The target was 2-amino-4-hydroxy-6-hydroxymethyldihydropteridine pyrophosphokinase from Porphyromonas crevioricanis.

Target sequence: MSTLCLGLGSNIGDRLNFLSQAVGYVREYADGLIEVSSVYRTQPLDFDTPNYFLNAVVLVYTERSLIDWLYFTQKVEREMGRTAKSVNKKYSDRIIDIDLLLYDRQEWHVCSPQALFIPHPEMHKRAFVLYPLAELFPDWVHPSLGYRVVELRDTLDRLSDERPVLIKDFSL

Starting binder, a 63-residue minibinder: QRIINALEFDAEDPEENARQIEEMLENGEVSSPQEREFVRALLRHKAEEFGGAFERLLERFFQ

Structure prediction before any mutation:
Amino acid sequence: MSTLCLGLGSNIGDRLNFLSQAVGYVREYADGLIEVSSVYRTQPLDFDTPNYFLNAVVLVYTERSLIDWLYFTQKVEREMGRTAKSVNKKYSDRIIDIDLLLYDRQEWHVCSPQALFIPHPEMHKRAFVLYPLAELFPDWVHPSLGYRVVELRDTLDRLSDERPVLIKDFSL
Amino acid sequence: QRIINALEFDAEDPEENARQIEEMLENGEVSSPQEREFVRALLRHKAEEFGGAFERLLERFFQ
């Protein structure tokens, strides 16, 4: 039994619906319990775009391997992008981002044939990860940094003005 | 930017996917134990989905 965390993000179209669809795929594939965070709204990094992000995380308790989940999440991203483009050709292939953030306390550093870095190298620098992750798994200890999620979030709060806003009265 | 921890091959062309993986294996670009574990698992999934070329890569490089 291993604990996986997936990061979900959407910044175009019906973002809540896309997050809900992604969670639906995860629930169907999951071989154990999942826990889904609240949804958080963040501003885009690109100042010139009005496209805000909605973000959430999913904890998955699983006997499936990290690579099984990577292959699955990539298939979901492709399928959702293909379906969205069939309805509205303005959509790109990336209406949903599904990122692998952590798998227990394992460290993965694969550059080829695809990049796979676990824990995600930017996770401790992104409030849109740390806020929902602290909701579900506040005491997870980062294997190389040695700090708990809540400590990483508190450190980031001192260094950055980014404050994700919880979307009230909605559950995925 | 957005969180991205993996790039993927385009699954629309399995034959090209297989050639790309084959070239990487032949050129020694998949050398570490984690890289080899990753590629073995990826090929198993692609073989189940697309068959043929991926099954042959598993046999040739991973026995």
């Amino acid at each position: 039994m291993s604990t996986l965390c997936l990061g979900l993000g959407s910044n175009i179209g019906d973002r809540l619906n896309f997050l809900s669809q992604a969670v639906g795929y995860v629930r169907e594939y999951a071989d154990g319990l999942i826990e889904v965070s609240s949804v958080y709204r963040t501003q885009p990094l690109d100042f010139d775009t009005p496209n805000y992000f909605l973000n959430a995380v999913v904890l998955v308790y699983t006997e499936r391997s990290l690579i099984d989940w990577l292959y699955f999440t990539q298939k979901v991203e492709r399928e959702m992008g293909r379906t969205a483009k069939s309805v509205n050709k303005k959509y790109s292939d990336r209406i949903i981002d599904i990122d692998l953030l952590l798998y227990d306390r394992q460290e993965w550093h694969v550059c080829s044939p695809q990049a796979l870095f676990i824990p995600h190298p930017e996770m401790h620098k992104r409030a849109f990860v740390l806020y929902p992750l602290a909701e579900l798994f506040p005491d997870w200890v980062h294997p190389s940094l040695g700090y708990r999620v809540v400590e990483l979030r508190d450190t980031l709060d001192r260094l950055s003005d980014e404050r994700p806003v919880l979307i009230k009265d909605f559950s995925l | 930017q957005r969180i991205i921890n993996a790039l993927e091959f385009d699954a629309e062309d399995p034959e090209e996917n297989a050639r790309q993986i084959e070239e990487m294996l032949e050129n020694g670009e998949v050398s570490s134990p984690q890289e080899r574990e990753f590629v073995r698992a990826l090929l198993r999934h692609k073989a189940e989905e697309f068959g043929g070329a991926f099954e042959r890569l598993l046999e040739r490089f991973f026995q």

All structures and effects on binding here were computed predictions, presumably reasonable but not measured.

## Mutant 1

The swaps were M24→H + E37→M + F38→V. Binder M24 had rested against target P113, and binder E37 against target W108. The binder's F38, on its second helix, had sat among target I67, L70, V110, P113, Q114 and L116.

Set against the starting design, the current lead, predicted affinity came out behind. The mutant could not be placed reliably, so its contacts were unknown. Valine may have been too small for the largely nonpolar site around F38.

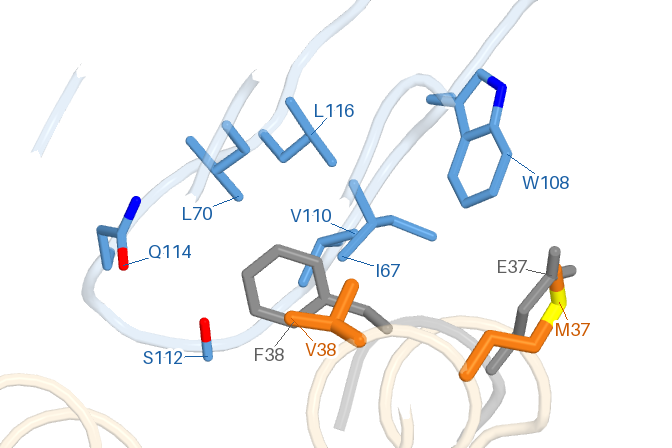
F38→V and E37→M near target I67, L70, W108 and V110, with old side chains gray, new ones orange and target residues blue. Only one of the repeated predictions is pictured each time, with dashes for its possible hydrogen bonds; some don't hold up in repeat predictions, and the text doesn't count them.

## Mutant 2

In E8→Q + F38→L + L42→A, binder E8 had formed a salt bridge with target R78, F38 had occupied its nonpolar site, and L42 had leaned on target Y71.

Predicted affinity fell sharply relative to the current lead. No dependable binding geometry emerged. Losing a charge pair while shrinking two hydrophobic side chains one helical turn apart plausibly removed too much at once.

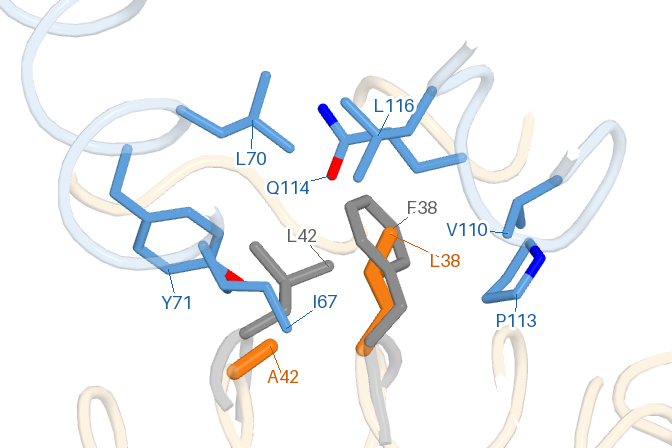
F38→L and L42→A with target I67, L70, Y71 and P113.

## Mutant 3

E35→L + E49→M replaced two binder glutamates. E35 had lain against target V110, and E49 had hydrogen-bonded to target Y71.

Our calculations indicated that the pair disfavored complex formation. The placement was uncertain, but neither new side chain could replace a carboxylate's hydrogen bonding, which may have mattered.

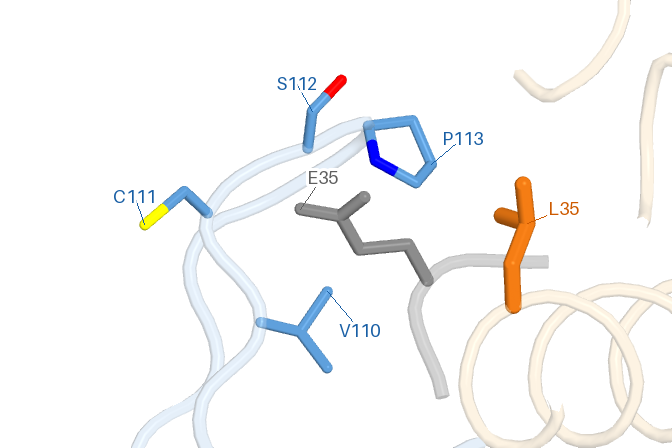
E35→L beside target V110, C111, S112 and P113.

## Mutant 4

Q34→K + F38→L changed binder Q34, which had hydrogen-bonded to the backbone of target E107 and H109 and touched W108, along with the aromatic F38.

Predicted binding strength seemed lower than for the current lead. The model gave no trustworthy arrangement. Lysine can only donate hydrogen bonds, whereas glutamine also accepts them, and leucine offers less surface than phenylalanine; either could have hurt.

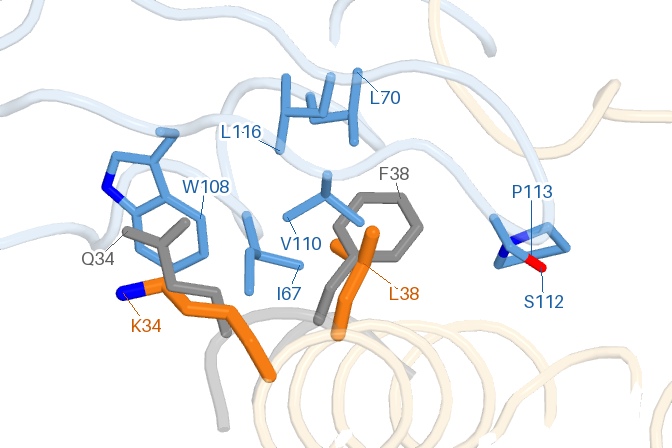
F38→L and Q34→K near target I67, L70, W108 and V110.

## Mutant 5

In Q1→F + I3→K + E35→I, binder Q1 had grazed target L45 and F128. Binder I3 had nestled among target D99, L101, H120, F128 and V129, while E35 had met target V110.

Against the current lead, predicted affinity came out behind. Where the mutant would sit remained unclear. A charge in I3's partly hydrophobic surroundings was one possible cost, and losing E35 another.

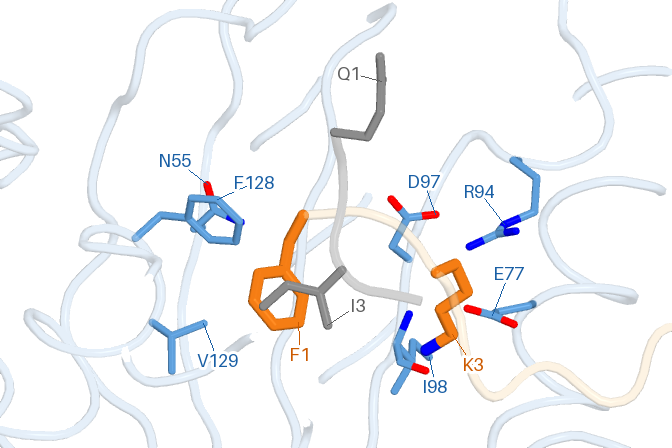
Q1→F and I3→K, with the mutant overlaid on the earlier design's pose, near target D97, F128 and V129.

## Mutant 6

I3→V + E8→N + E35→M altered the binder residues that had met the target's H120 and F128 patch, R78 and V110, respectively.

Predicted affinity fell relative to the current lead, again without a reliable pose. Asparagine could not keep the salt bridge, and the other swaps removed a methyl group and a carboxylate, but their costs could not be separated.

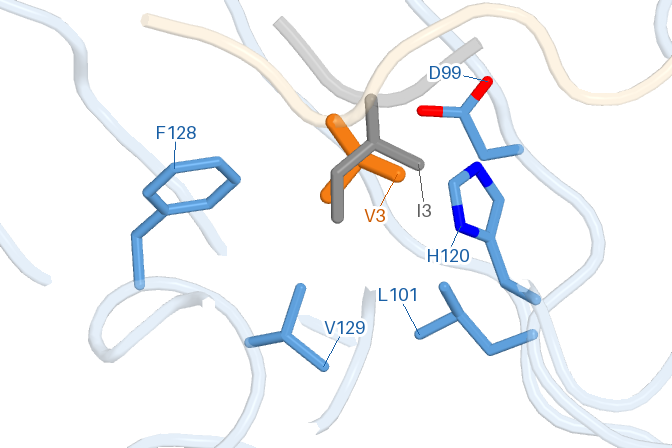
I3→V among target D99, L101, H120, F128 and V129.

## Mutant 7

H45→N + K46→L changed neighbors on the binder's second helix. H45 had hydrogen-bonded to target D68 and touched Y71, which K46 had only brushed.

Our calculations indicated that the pair strongly favored complex formation, and it became the current lead. Binder N45 kept both the D68 hydrogen bond and the Y71 contact, and L46 now lay against Y71, although binder N5 lost touch with target L100. Leucine probably covered the aromatic ring better than lysine had, while the compact amide sufficed for D68. Neither swap was tested alone.

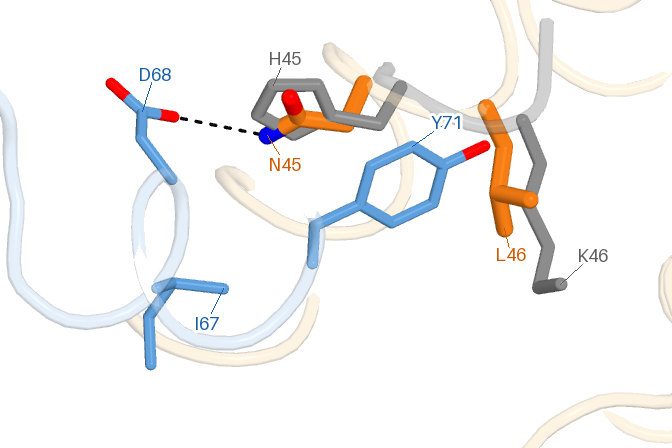
H45→N and K46→L beside target I67, D68 and Y71.

## Mutant 8

In L25→F + E49→D, binder L25, on the first helix, had made no consistent target contact. In the current lead, binder E49 had a hydrogen bond to target Y71 and a salt bridge to K75.

Predicted binding strength seemed higher, and both swaps were carried forward. D49 kept both interactions and also pressed against Y71, while F25 stayed out of the interface. The binder shifted, loosening Q1 from target F128 and I3 from target D99. The shorter acid may have allowed a snugger fit, though an indirect effect of F25 remained possible.

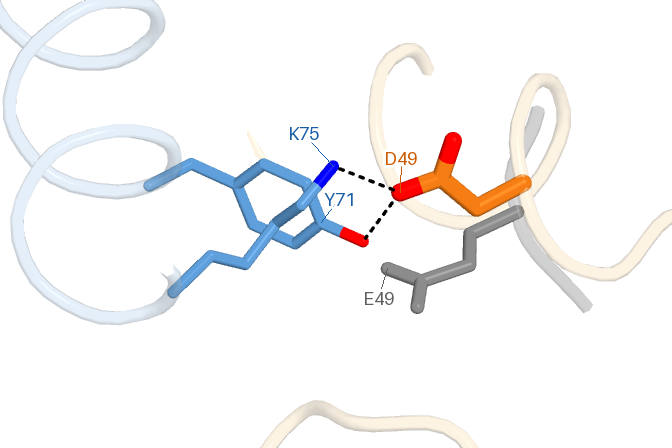
E49→D with target Y71 and K75.

## Mutant 9

Next came I4→V + V39→A + R44→K. Binder I4 by now only skimmed target A115, V39 touched target P113, and R44 had no regular partner on the target.

Predicted affinity came out ahead of the current lead, which this mutant replaced. The binder moved again. V4 settled against target F117, H120 and P121, A39 retained P113, and K44 remained unengaged. Binder Q1, I3 and L7 gained contacts with target F128, H120 and Q114, respectively, while binder E29 lost a backbone hydrogen bond with target S112. Smaller side chains perhaps let the N-terminal loop seat better.

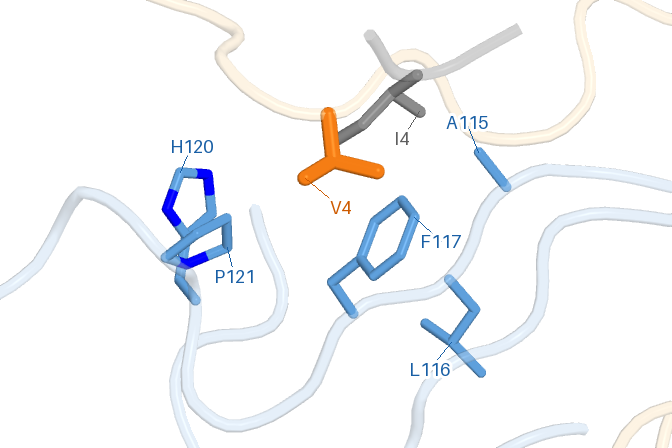
I4→V near target F117, H120 and P121.

## Mutant 10

In R2→A + N45→K + L46→E, binder R2 had paired with target E77 and touched D97. Binder N45 had hydrogen-bonded to target D68, and both it and L46 had contacted Y71.

Predicted affinity fell relative to the current lead. A2 made no lasting contact, and binder Q1 left target F128. K45 formed a salt bridge with D68 and E46 a hydrogen bond with Y71, but these apparently did not offset losing the arginine's charge pair or the leucine's nonpolar surface.

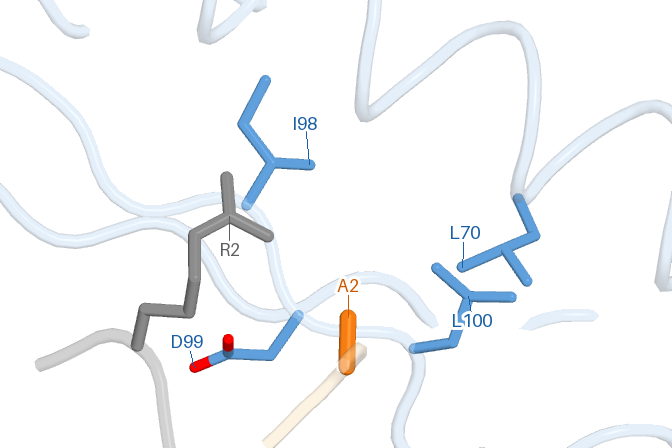
R2→A, with the old binder overlaid on the new pose, near target I98, D99 and L100.

## Mutant 11

Q34→W + F50→Y involved binder Q34, which had bonded to the backbone of target E107 and H109, and F50, which had scarcely reached target Y71.

Our calculations indicated that the pair strongly disfavored complex formation. W34 still touched target W108 but made neither hydrogen bond, and Y50 stayed marginal. Binder Q1, L7 and V30 also lost contacts. Aromatic bulk seemed a poor substitute for an amide matched to exposed backbone.

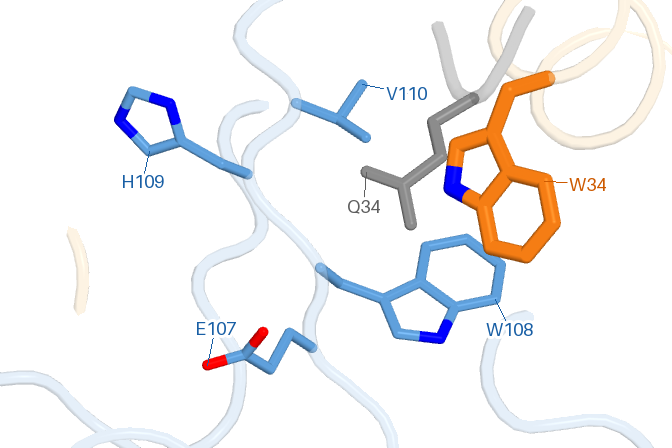
Q34→W beside target E107, W108, H109 and V110.

## Mutant 12

In E35→L + L46→M, binder E35 had touched target V110 and, in the current lead, hydrogen-bonded to the C111 backbone. Binder L46 had covered target Y71.

Predicted binding strength seemed far lower than for the current lead. M46 still met Y71, but L35 only grazed the target and lost the C111 bond. Binder Q34 also lost its bond to target H109, and binder L7 and V30 lost contacts. The glutamate had probably helped hold this edge of the interface in register.

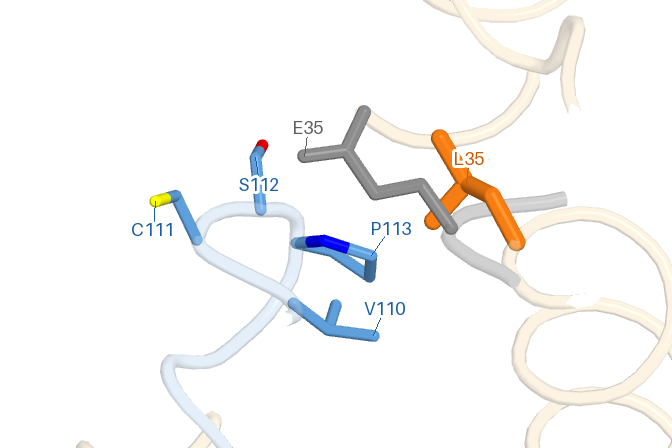
E35→L with target V110, C111, S112 and P113.

## Mutant 13

V4→Q + A6→S lay in the binder's N-terminal loop, where V4 had contacted target F117, H120 and P121, and A6 target L70.

Predicted affinity came out about even with the current lead, which was retained. Q4 traded valine's contacts for a backbone hydrogen bond with H120, and S6 just reached target Q74. The loop seemed able to exchange one kind of contact for another, so V4's nonpolar contacts were probably not essential.

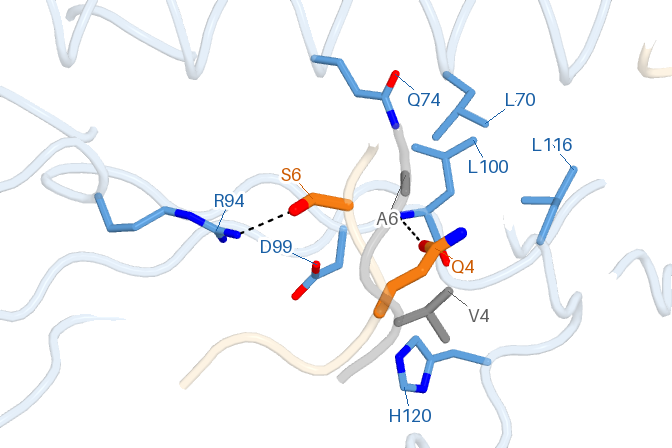
V4→Q and A6→S near target L70, Q74 and H120.

## Mutant 14

Q34→E + E35→I + L46→R changed the two binder residues bonded to the backbone of target E107, H109 and C111, plus the leucine on target Y71.

Predicted affinity fell steeply relative to the current lead, and no credible pose was found. Glutamate lacks glutamine's side-chain donor, isoleucine has no polar group, and arginine put a charge by the ring, so all three were suspects.

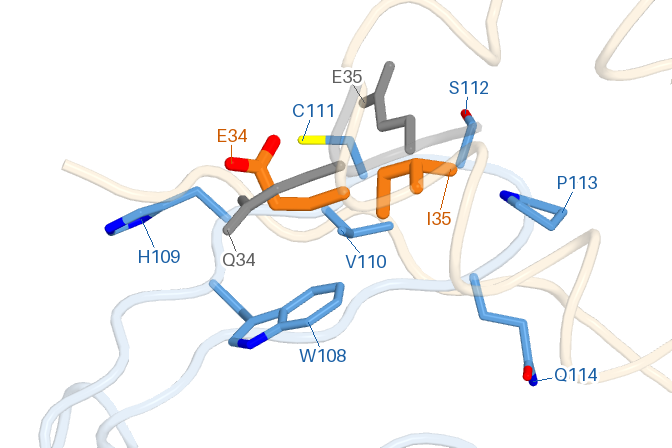
Q34→E and E35→I, with the mutant overlaid on the earlier design's pose, near target W108, H109, V110 and C111.

## Mutant 15

Q34→S + E35→A + F50→Y shortened the same two backbone-binding residues and added a hydroxyl to binder F50, at the fringe of target Y71.

Our calculations indicated that these swaps disfavored complex formation compared with the current lead. S34 kept contact with target W108, but the hydrogen bonds from positions 34 and 35 vanished, and Y50 stayed peripheral. Serine was presumably too short to stand in for glutamine, and alanine had no polar group to offer.

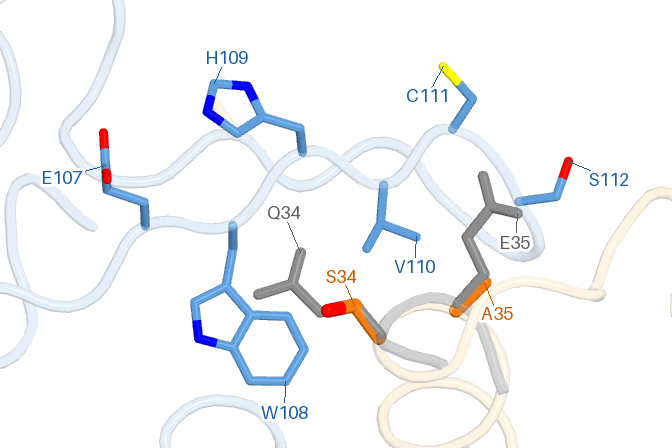
Q34→S and E35→A along target E107 through S112.

## Mutant 16

In L7→A + F38→N, binder L7 had touched target Q114 and shared a backbone hydrogen bond with it. Binder F38 had filled the site between target I67, L70, V110 and their neighbors.

Predicted binding strength seemed much lower than for the current lead. N38 reached only I67, A7's backbone bond moved to target Q74, and binder E35 lost its bond to target C111. New contacts formed elsewhere, but a small polar residue likely left the hydrophobic site poorly filled.

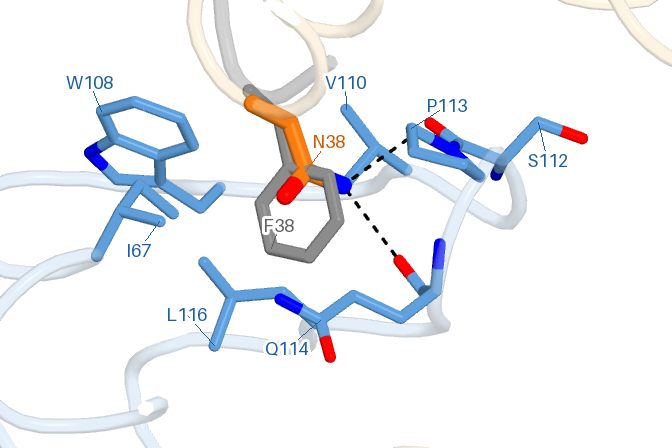
F38→N near target I67, V110, P113 and L116.

## Mutant 17

A6→L + A39→V + N45→H enlarged binder A6, which had touched target L70, and restored the starting residues at binder position 39, by target P113, and 45, by target D68.

Predicted affinity came out far behind the current lead. L6 had no stable contact, whereas V39 and H45 kept their partners. Binder V30, E35 and F38 lost interactions with target S112, C111 and Q114, respectively. Added bulk may have unseated the binder, but the contacts singled out no swap.

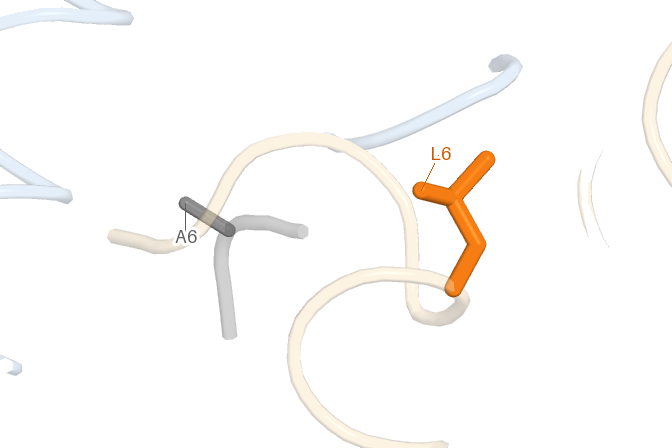
A6→L, with the old binder overlaid on the new pose and no target residue close enough to draw.

## Mutant 18

Q34→K + N45→Y replaced two binder amides, one bonded to the backbone of target E107 and H109, the other to target D68.

Predicted affinity fell markedly relative to the current lead. K34 kept the E107 bond but lost H109, while Y45 still engaged D68 and Y71. Binder E35 lost its bond to target C111, and E37 its contact with target W108. Disruption along that target strand was a plausible cause, though tyrosine's bulk may have contributed.

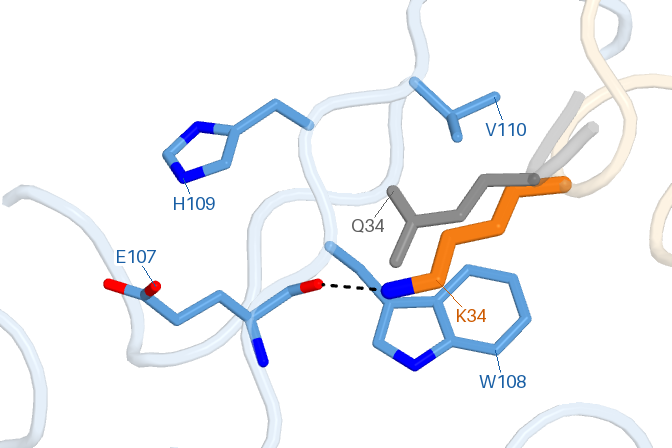
Q34→K beside target E107, W108, H109 and V110.

## The overall best

Mutant 9 was the best design, with a confidently modelled interface and predicted binding far stronger than the start's. It carried I4→V + L25→F + V39→A + R44→K + H45→N + K46→L + E49→D.

Final sequence: QRIVNALEFDAEDPEENARQIEEMFENGEVSSPQEREFARALLKNLAEDFGGAFERLLERFFQ

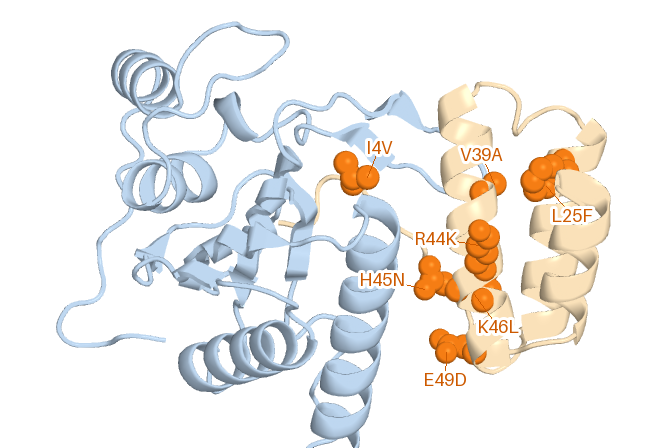
The final complex, with the target pale blue, the binder pale orange and side chains differing from the start as orange spheres.

The predictions favored an interface built on the binder's second helix, with a large aromatic at 38 filling the nonpolar site formed by target I67, L70, V110, P113 and L116. Beside it, they favored binder Q34 and E35, long polar side chains that reached the backbone of target E107, H109 and C111. Around target Y71, they favored leucines at binder positions 42 and 46, a compact amide at 45 for target D68, and a short acid at 49 for target Y71 and K75.

In the binder's N-terminal loop, the best design paired R2 with target E77 and laid nonpolar I3 and L7 against target H120 and Q114, while positions 4 and 6 tolerated a pair of polar swaps. Because swaps always came in groups, each preference remained an inference. The predictions argued against shrinking F38, replacing Q34, making position 35 nonpolar, putting a charge at 46, or adding bulk at 6, 39 and 45.